# Designing a minibinder for an acyl-CoA thioesterase

The target is an acyl-CoA thioesterase from Variovorax sp.

Target sequence: MELVPKVIPMPKDCNVNGDIFGGWVMAHCDMAASVIPVRHARGRMATVAVNEFVFKQPVRLGDILSFYSKLLRIGRTSITVSVEVFAERAIAQGAYIKVTEATFTYVAIDDHGRPRPIPRD

Starting binder: MIRLRMLPDGRFRASLRGESITFSIDSEPGLTSEIEAVPDPEVRRQLRQEGYEAFAFLRRKFQ

The two are predicted to dock like this:
């Protein structure tokens, strides 16, 4: 598991009840997910699947979010990673709650957008 | 908890408490029809809120 960012949602990112919009969470998961594939692809890549998002707990205004990514599988042209998101609740100082899980699949591509092999050591 | 999953045919399914909606990012009216058909009003409200958020994100991502 690799910590990618810590992020604090802003009031503009939530609805009137203080719950953070799912789109905001998804966008940050997408960004966090791309870190590992960038290292392996050594070139252009494309997201080919948002395999699953599971919103386990609401994200609330005042939470401090930590995004962790992990390599799940590396194939000939594809890389699958998971993202786990933890929230530090304002009233539960020092306790982290897993609020979201996500899985993304990327493919290394050439200059024409066609799949290409991922370099191996 | 809401689950969002990409299907093999490229459509998406969002589910909550035994209800689900299935939509394509090419059709916002299709998404609306799926949401408004959800029987449970509280589940429908939550899927409405999050369904349009997911649609917007996925459309930008996959255009």

All structures and binding outcomes here are computed, not measured.

## Helix 2 and strand 1

What happens when the starting binder, the first template, takes M1->L, A54->S, F57->Y and L58->Q?

Prediction: Computed binding goes down. The mutant has no reliable pose, so its contacts are unknown. In the template, A54, F57 and L58 of helix 2 cover a patch including target M26, A27 and V50, and more polar side chains may suit that greasy surface poorly.

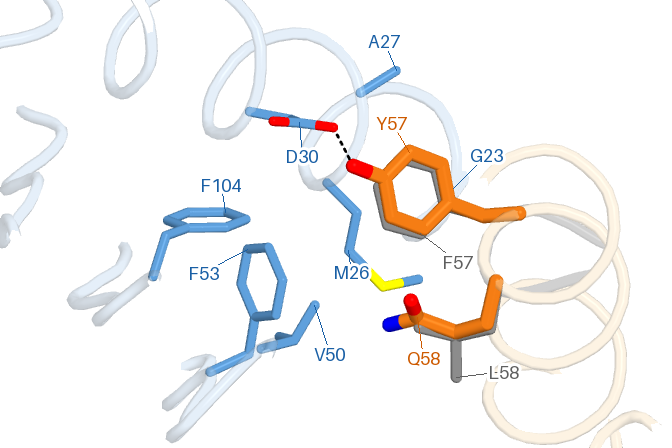
Binder F57->Y and L58->Q near target M26, A27 and V50, with old side chains gray, new ones orange and target residues blue. In every panel, a dashed line is a polar contact in that particular model; some don't hold up in repeat predictions, and the text doesn't count them.

How do I2->A and L4->F in strand 1 fare with K61->R in helix 2?

Prediction: They are predicted to impair binding, and the model cannot place the mutant with confidence. Alanine offers less surface than I2 for touching target F55, while the larger replacements could disturb the fit at target F53 and D30.

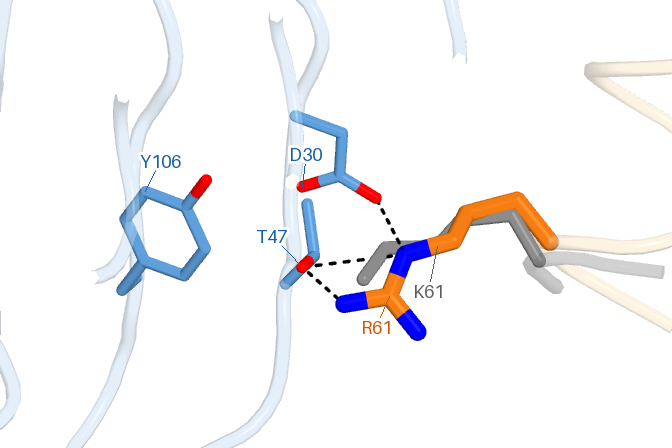
Binder K61->R beside target D30, T47 and Y106.

What about L4->R, E53->Q and K61->L?

Prediction: This is a large predicted loss, without a dependable pose. Arginine brings charge to where L4 meets the ring of target F53, and leucine cannot form K61's salt bridge to target D30. Either could contribute.

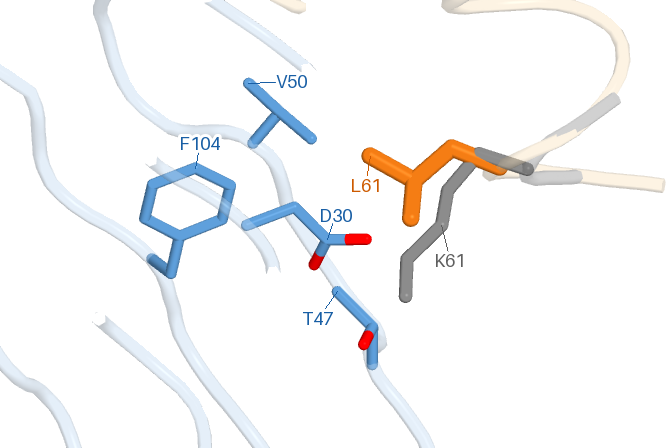
Binder K61->L, overlaid on the template's pose, near target D30 and T47.

What comes of M6->L in strand 1 with E42->D and E50->K in helix 2?

Prediction: Computed binding goes up sharply, and this mutant becomes the template. L6 keeps the backbone hydrogen bond to target N51 and shifts its packing there from target A49. K50 reaches target F55, whereas E50 only grazes target G22, and lysine's long, positively charged side chain plausibly suits the aromatic ring. Binder E53 moves its hydrogen bond from the backbone of target G23 to G22. Position 42 makes no lasting contact, but no substitution can be credited alone.

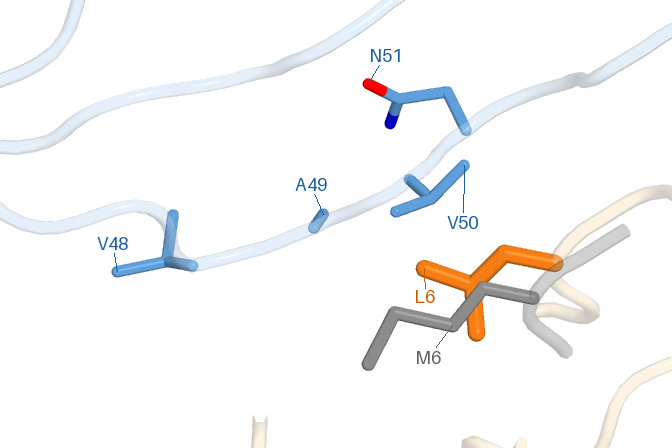
Binder M6->L beside target A49, V50 and N51.

How does this template respond to M1->P, E53->F and K61->Q?

Prediction: It becomes much less likely to bind, by the model, and no trustworthy pose emerges. Phenylalanine cannot reproduce E53's hydrogen bond to target G22, and glutamine lacks the charge to pair with target D30, so helix 2 may lose its polar anchors.

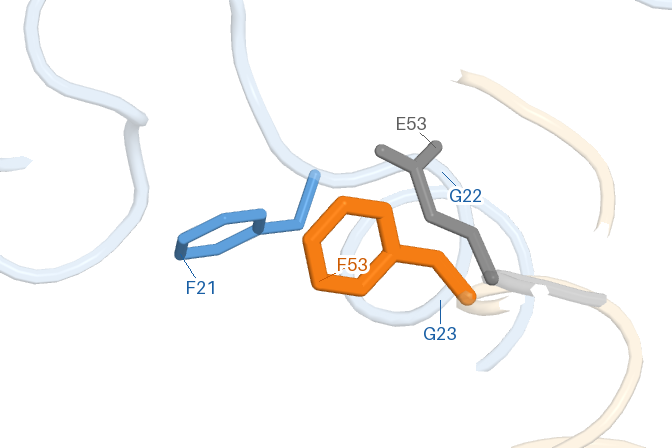
Binder E53->F near target F21, G22 and G23.

## The strands and their neighbours

What is the effect of L6->Q, F12->W and Q49->P?

Prediction: Computed binding falls steeply. Q6 adds a hydrogen bond to the backbone of target V50, and W12 in strand 2 rests against that valine, so these contacts do not explain the loss. Proline may distort helix 2, where binder E53 stops packing against target G22.

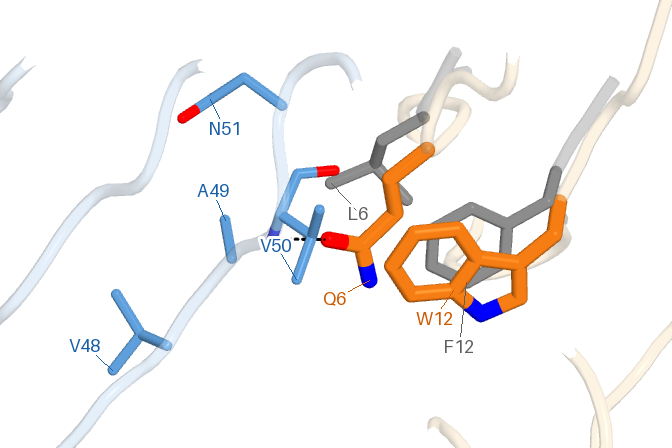
Binder L6->Q and F12->W near target V50 and N51.

What if the binder begins with M1->I, I2->E and R3->M?

Prediction: These substitutions are predicted to impair binding severely. Position 2 keeps its backbone hydrogen bond to target F55 but no longer packs there, and R3's salt bridge to target E52 disappears. Position 1 trades target V54 and K56 for F55, and helix 2 contacts shift too. Backbone pairing alone seems insufficient.

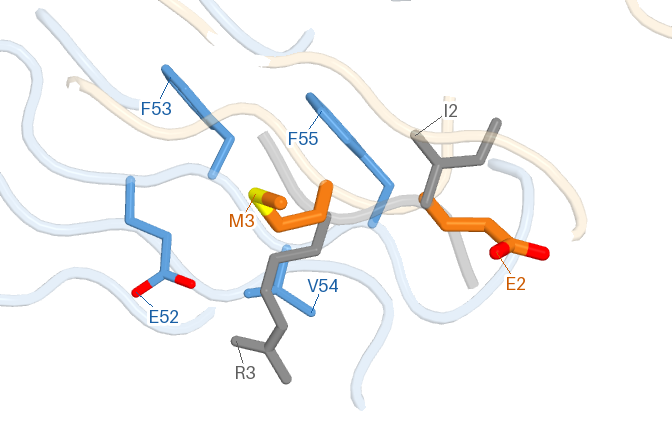
Binder R3->M and I2->E along target E52 to F55.

Where do F12->Y, A14->L, V38->L and A54->V lead?

Prediction: They bring a predicted gain, and all four pass into the template. Binder V54 retains alanine's contact with target M26 and also reaches target F55, perhaps filling a hydrophobic gap, while binder F57 picks up target G23. Position 12 still only brushes target V50. Positions 14 and 38 have no stable target contact, though they could help through the fold.

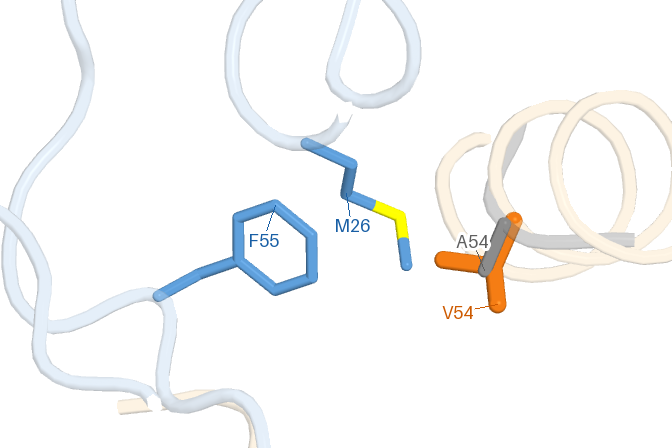
Binder A54->V beside target M26 and F55.

## Along helix 2 and the adjoining strands

How does L6->Q combine with K50->Y, K61->Y and F62->Y?

Prediction: The result is a large predicted loss. Y50 and Y62 preserve their predecessors' contacts, but Y61 gives up both the salt bridge to target D30 and the packing against target T47. That is a plausible cause, alongside Q6 retaining only its backbone bond to target N51.

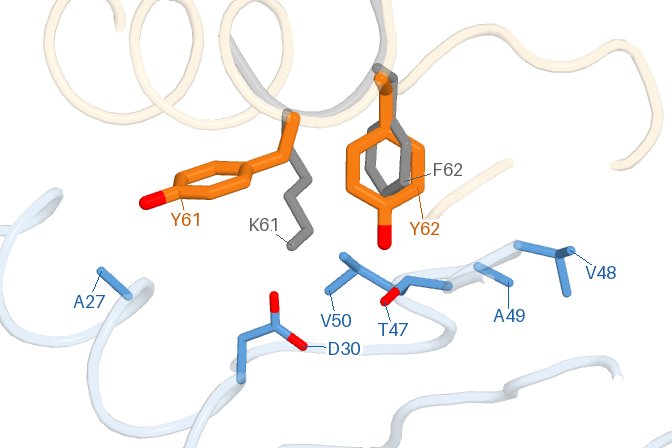
Binder F62->Y and K61->Y near target D30 and T47 to V50.

What follows from L4->F, E53->K, K61->H and F62->L?

Prediction: The mutant is less likely to bind, by the model. F4 extends its contacts beyond target F53 to M26, V50 and F55. However, K53 lets go of target F21 and G22, H61 offers target D30 a hydrogen bond instead of a salt bridge, and L62 misses target V50. The added packing apparently does not compensate.

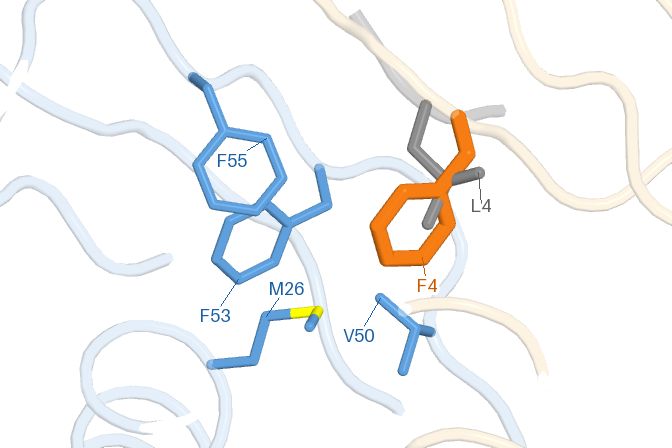
Binder L4->F among target M26, V50, F53 and F55.

What do I2->L, E53->T and L58->M do?

Prediction: They lower computed binding. L2 and M58 keep their partners, target F55 and V50, but the shorter T53 loses target F21 and the hydrogen bond to target G22. Binder K50 and V54 also leave target F55, suggesting a less well seated helix.

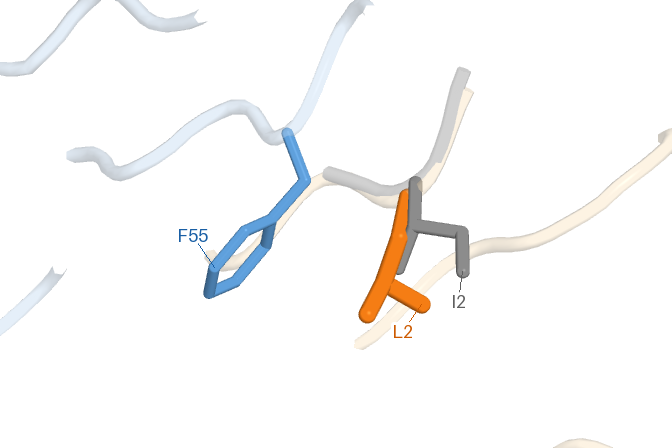
Binder I2->L beside target F55.

And I2->V, L4->R, R5->G and L58->P together?

Prediction: Computed binding drops sharply, with no credible pose. Arginine again replaces the leucine facing target F53. Glycine may loosen strand 1, and proline may break helix 2 where L58 meets target V50.

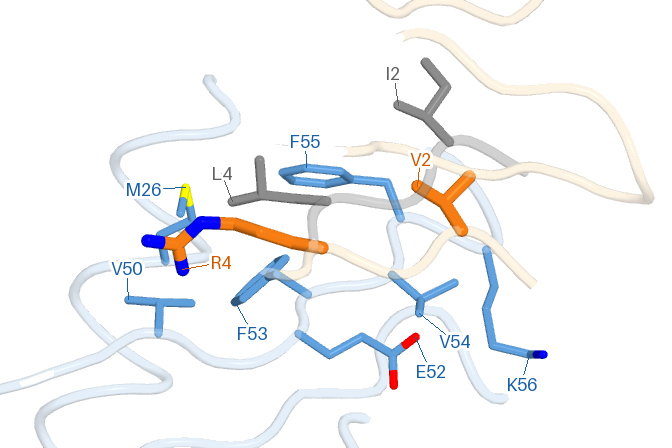
Binder L4->R and I2->V, overlaid on the template's pose, near target F53 and F55.

How does the model judge Y12->D, V54->A, F57->Y and K61->N?

Prediction: It finds the mutant far less likely to bind and leaves its placement uncertain. Alanine probably forfeits binder V54's reach to target F55, and neutral asparagine cannot form a salt bridge with target D30.

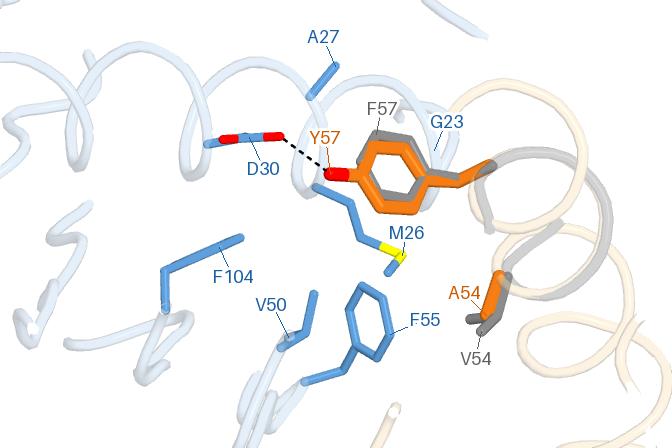
Binder F57->Y and V54->A near target M26, D30 and F55.

## Around target F53 and F55

What results from L4->I, K50->E and K61->R?

Prediction: They are predicted to impair binding greatly. I4 still touches target F53 and adds F55, and R61 preserves the salt bridge to target D30. Yet binder positions 50 and 54 both lose target F55. The return to glutamate is the likeliest cause, consistent with the earlier gain that includes E50->K, though neither mutant isolates it.

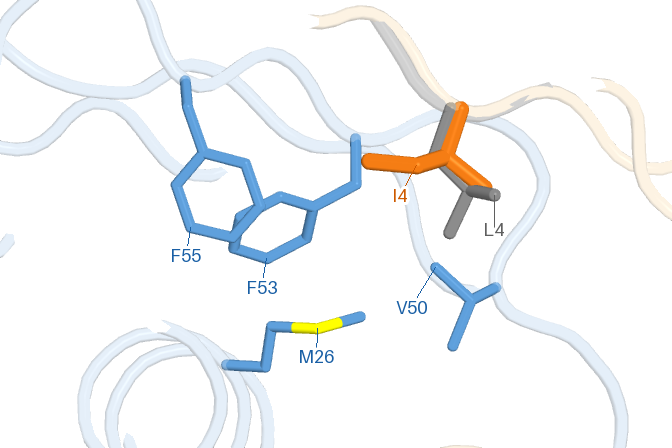
Binder L4->I among target M26, V50, F53 and F55.

What changes with L4->V, L6->Y, Y12->H and F57->Y?

Prediction: Computed binding goes down. Y57 adds a hydrogen bond to target D30 and Y6 reaches target A49, but the smaller V4 no longer lies against target F53, and H12 loses its faint touch on target V50. The lost packing may outweigh the additions.

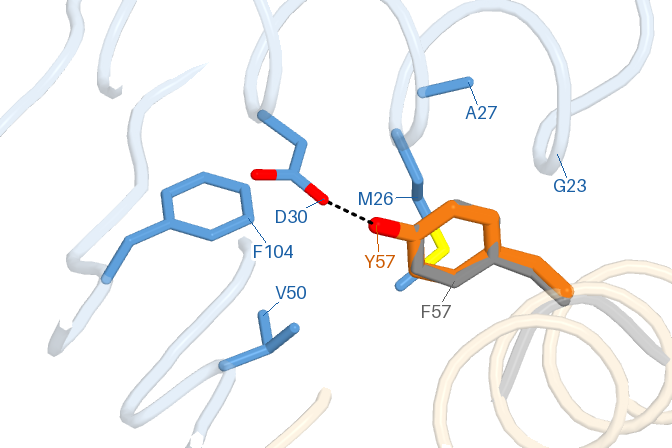
Binder F57->Y near target G23, M26, A27 and D30.

How does a mutant with M1->Q, L4->D, F57->Y and K61->F compare?

Prediction: It shows a large predicted loss and cannot be positioned reliably. The chemistry looks mismatched, with a charge where leucine meets target F53 and a nonpolar ring where lysine pairs with target D30.

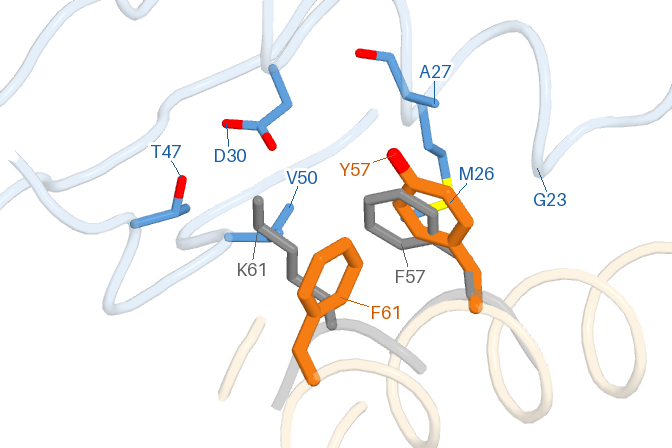
Binder F57->Y and K61->F, overlaid on the template's pose, near target M26, D30 and T47.

What happens with E19->D, Q49->E and V54->Y?

Prediction: Computed binding is about unchanged, so the template stays. Y54 keeps target M26 and exchanges target F55 for G22 and F53. Binder E49 and E53 gain hydrogen bonds to target N15, but E49 also approaches the like charge of target D19, so the effects may cancel. The binder's own position 19 makes no lasting contact.

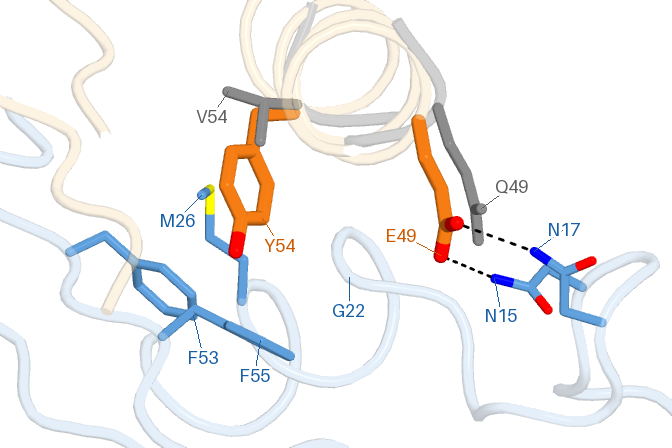
Binder V54->Y and Q49->E near target N15, G22, M26 and F53.

What about L6->M, T22->I and K50->M?

Prediction: Predicted binding holds roughly level, and the template is kept. M6 regains target A49, while position 22 in strand 3 stays off the interface. M50 lies against target G22 and F55, suggesting that reach matters more here than positive charge.

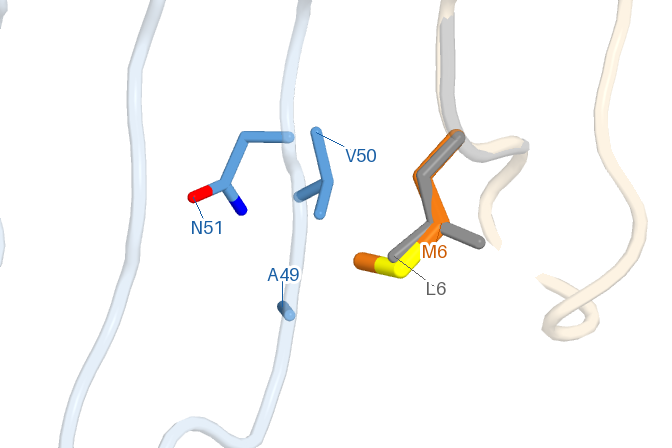
Binder L6->M beside target A49, V50 and N51.

How does strand 1 respond to I2->Y, L4->T, R5->S and L6->H?

Prediction: The mutant is less likely to bind, by the model. Backbone pairing survives, Y2 and H6 keep their contacts, and S5 gains a hydrogen bond to target E52. Small, polar T4 loses the packing against target F53, as valine does, which may explain the decline.

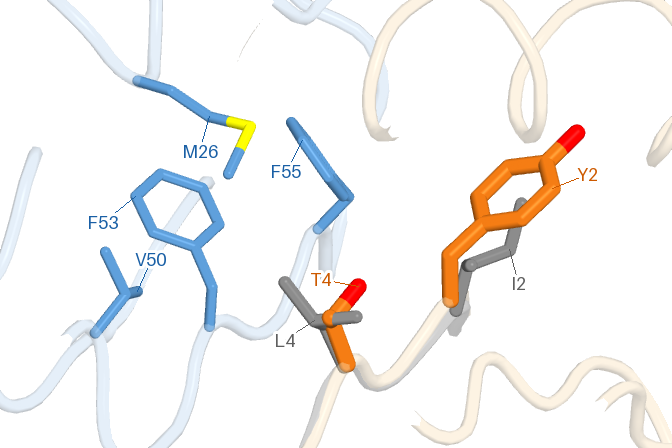
Binder L4->T and I2->Y near target F53 and F55.

## The whole interface

The best design carries M6->L, F12->Y, A14->L, V38->L, E42->D, E50->K and A54->V. It has a confidently modelled interface and a large predicted gain over the start.

Final binder: MIRLRLLPDGRYRLSLRGESITFSIDSEPGLTSEIEALPDPDVRRQLRQKGYEVFAFLRRKFQ

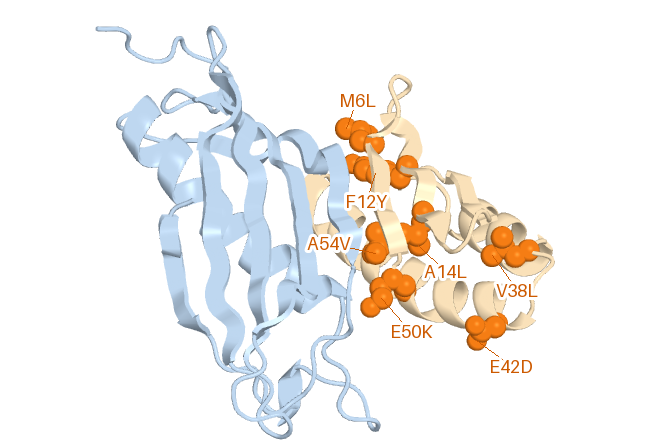
The final complex, with the target pale blue, the binder pale orange and side chains that differ from the start as orange spheres.

Because the substitutions come in groups, preferences at single positions are inferences. The predictions favor a binder strand whose positions 2, 4 and 6 pair with the backbone of target F55, F53 and N51. They favor hydrophobic side chains there, namely isoleucine at 2, leucine at 4 and leucine or methionine at 6, with R3 opposite target E52.

On the binder's helix 2, they favor lysine or methionine at 50 to reach target F55, and valine at 54 to span target M26 and F55, with tyrosine tolerated. Nonpolar F57, L58 and F62 cover target M26, A27 and T47 to V50. Binder E53 supplies a hydrogen bond to the backbone of target G22, and K61 a positive charge for target D30.

The predictions disfavor small or charged residues at binder position 4, glutamate at 50, proline within helix 2, and giving up the polar contacts at 53 and 61. Extra contacts elsewhere do not appear to make up for such losses.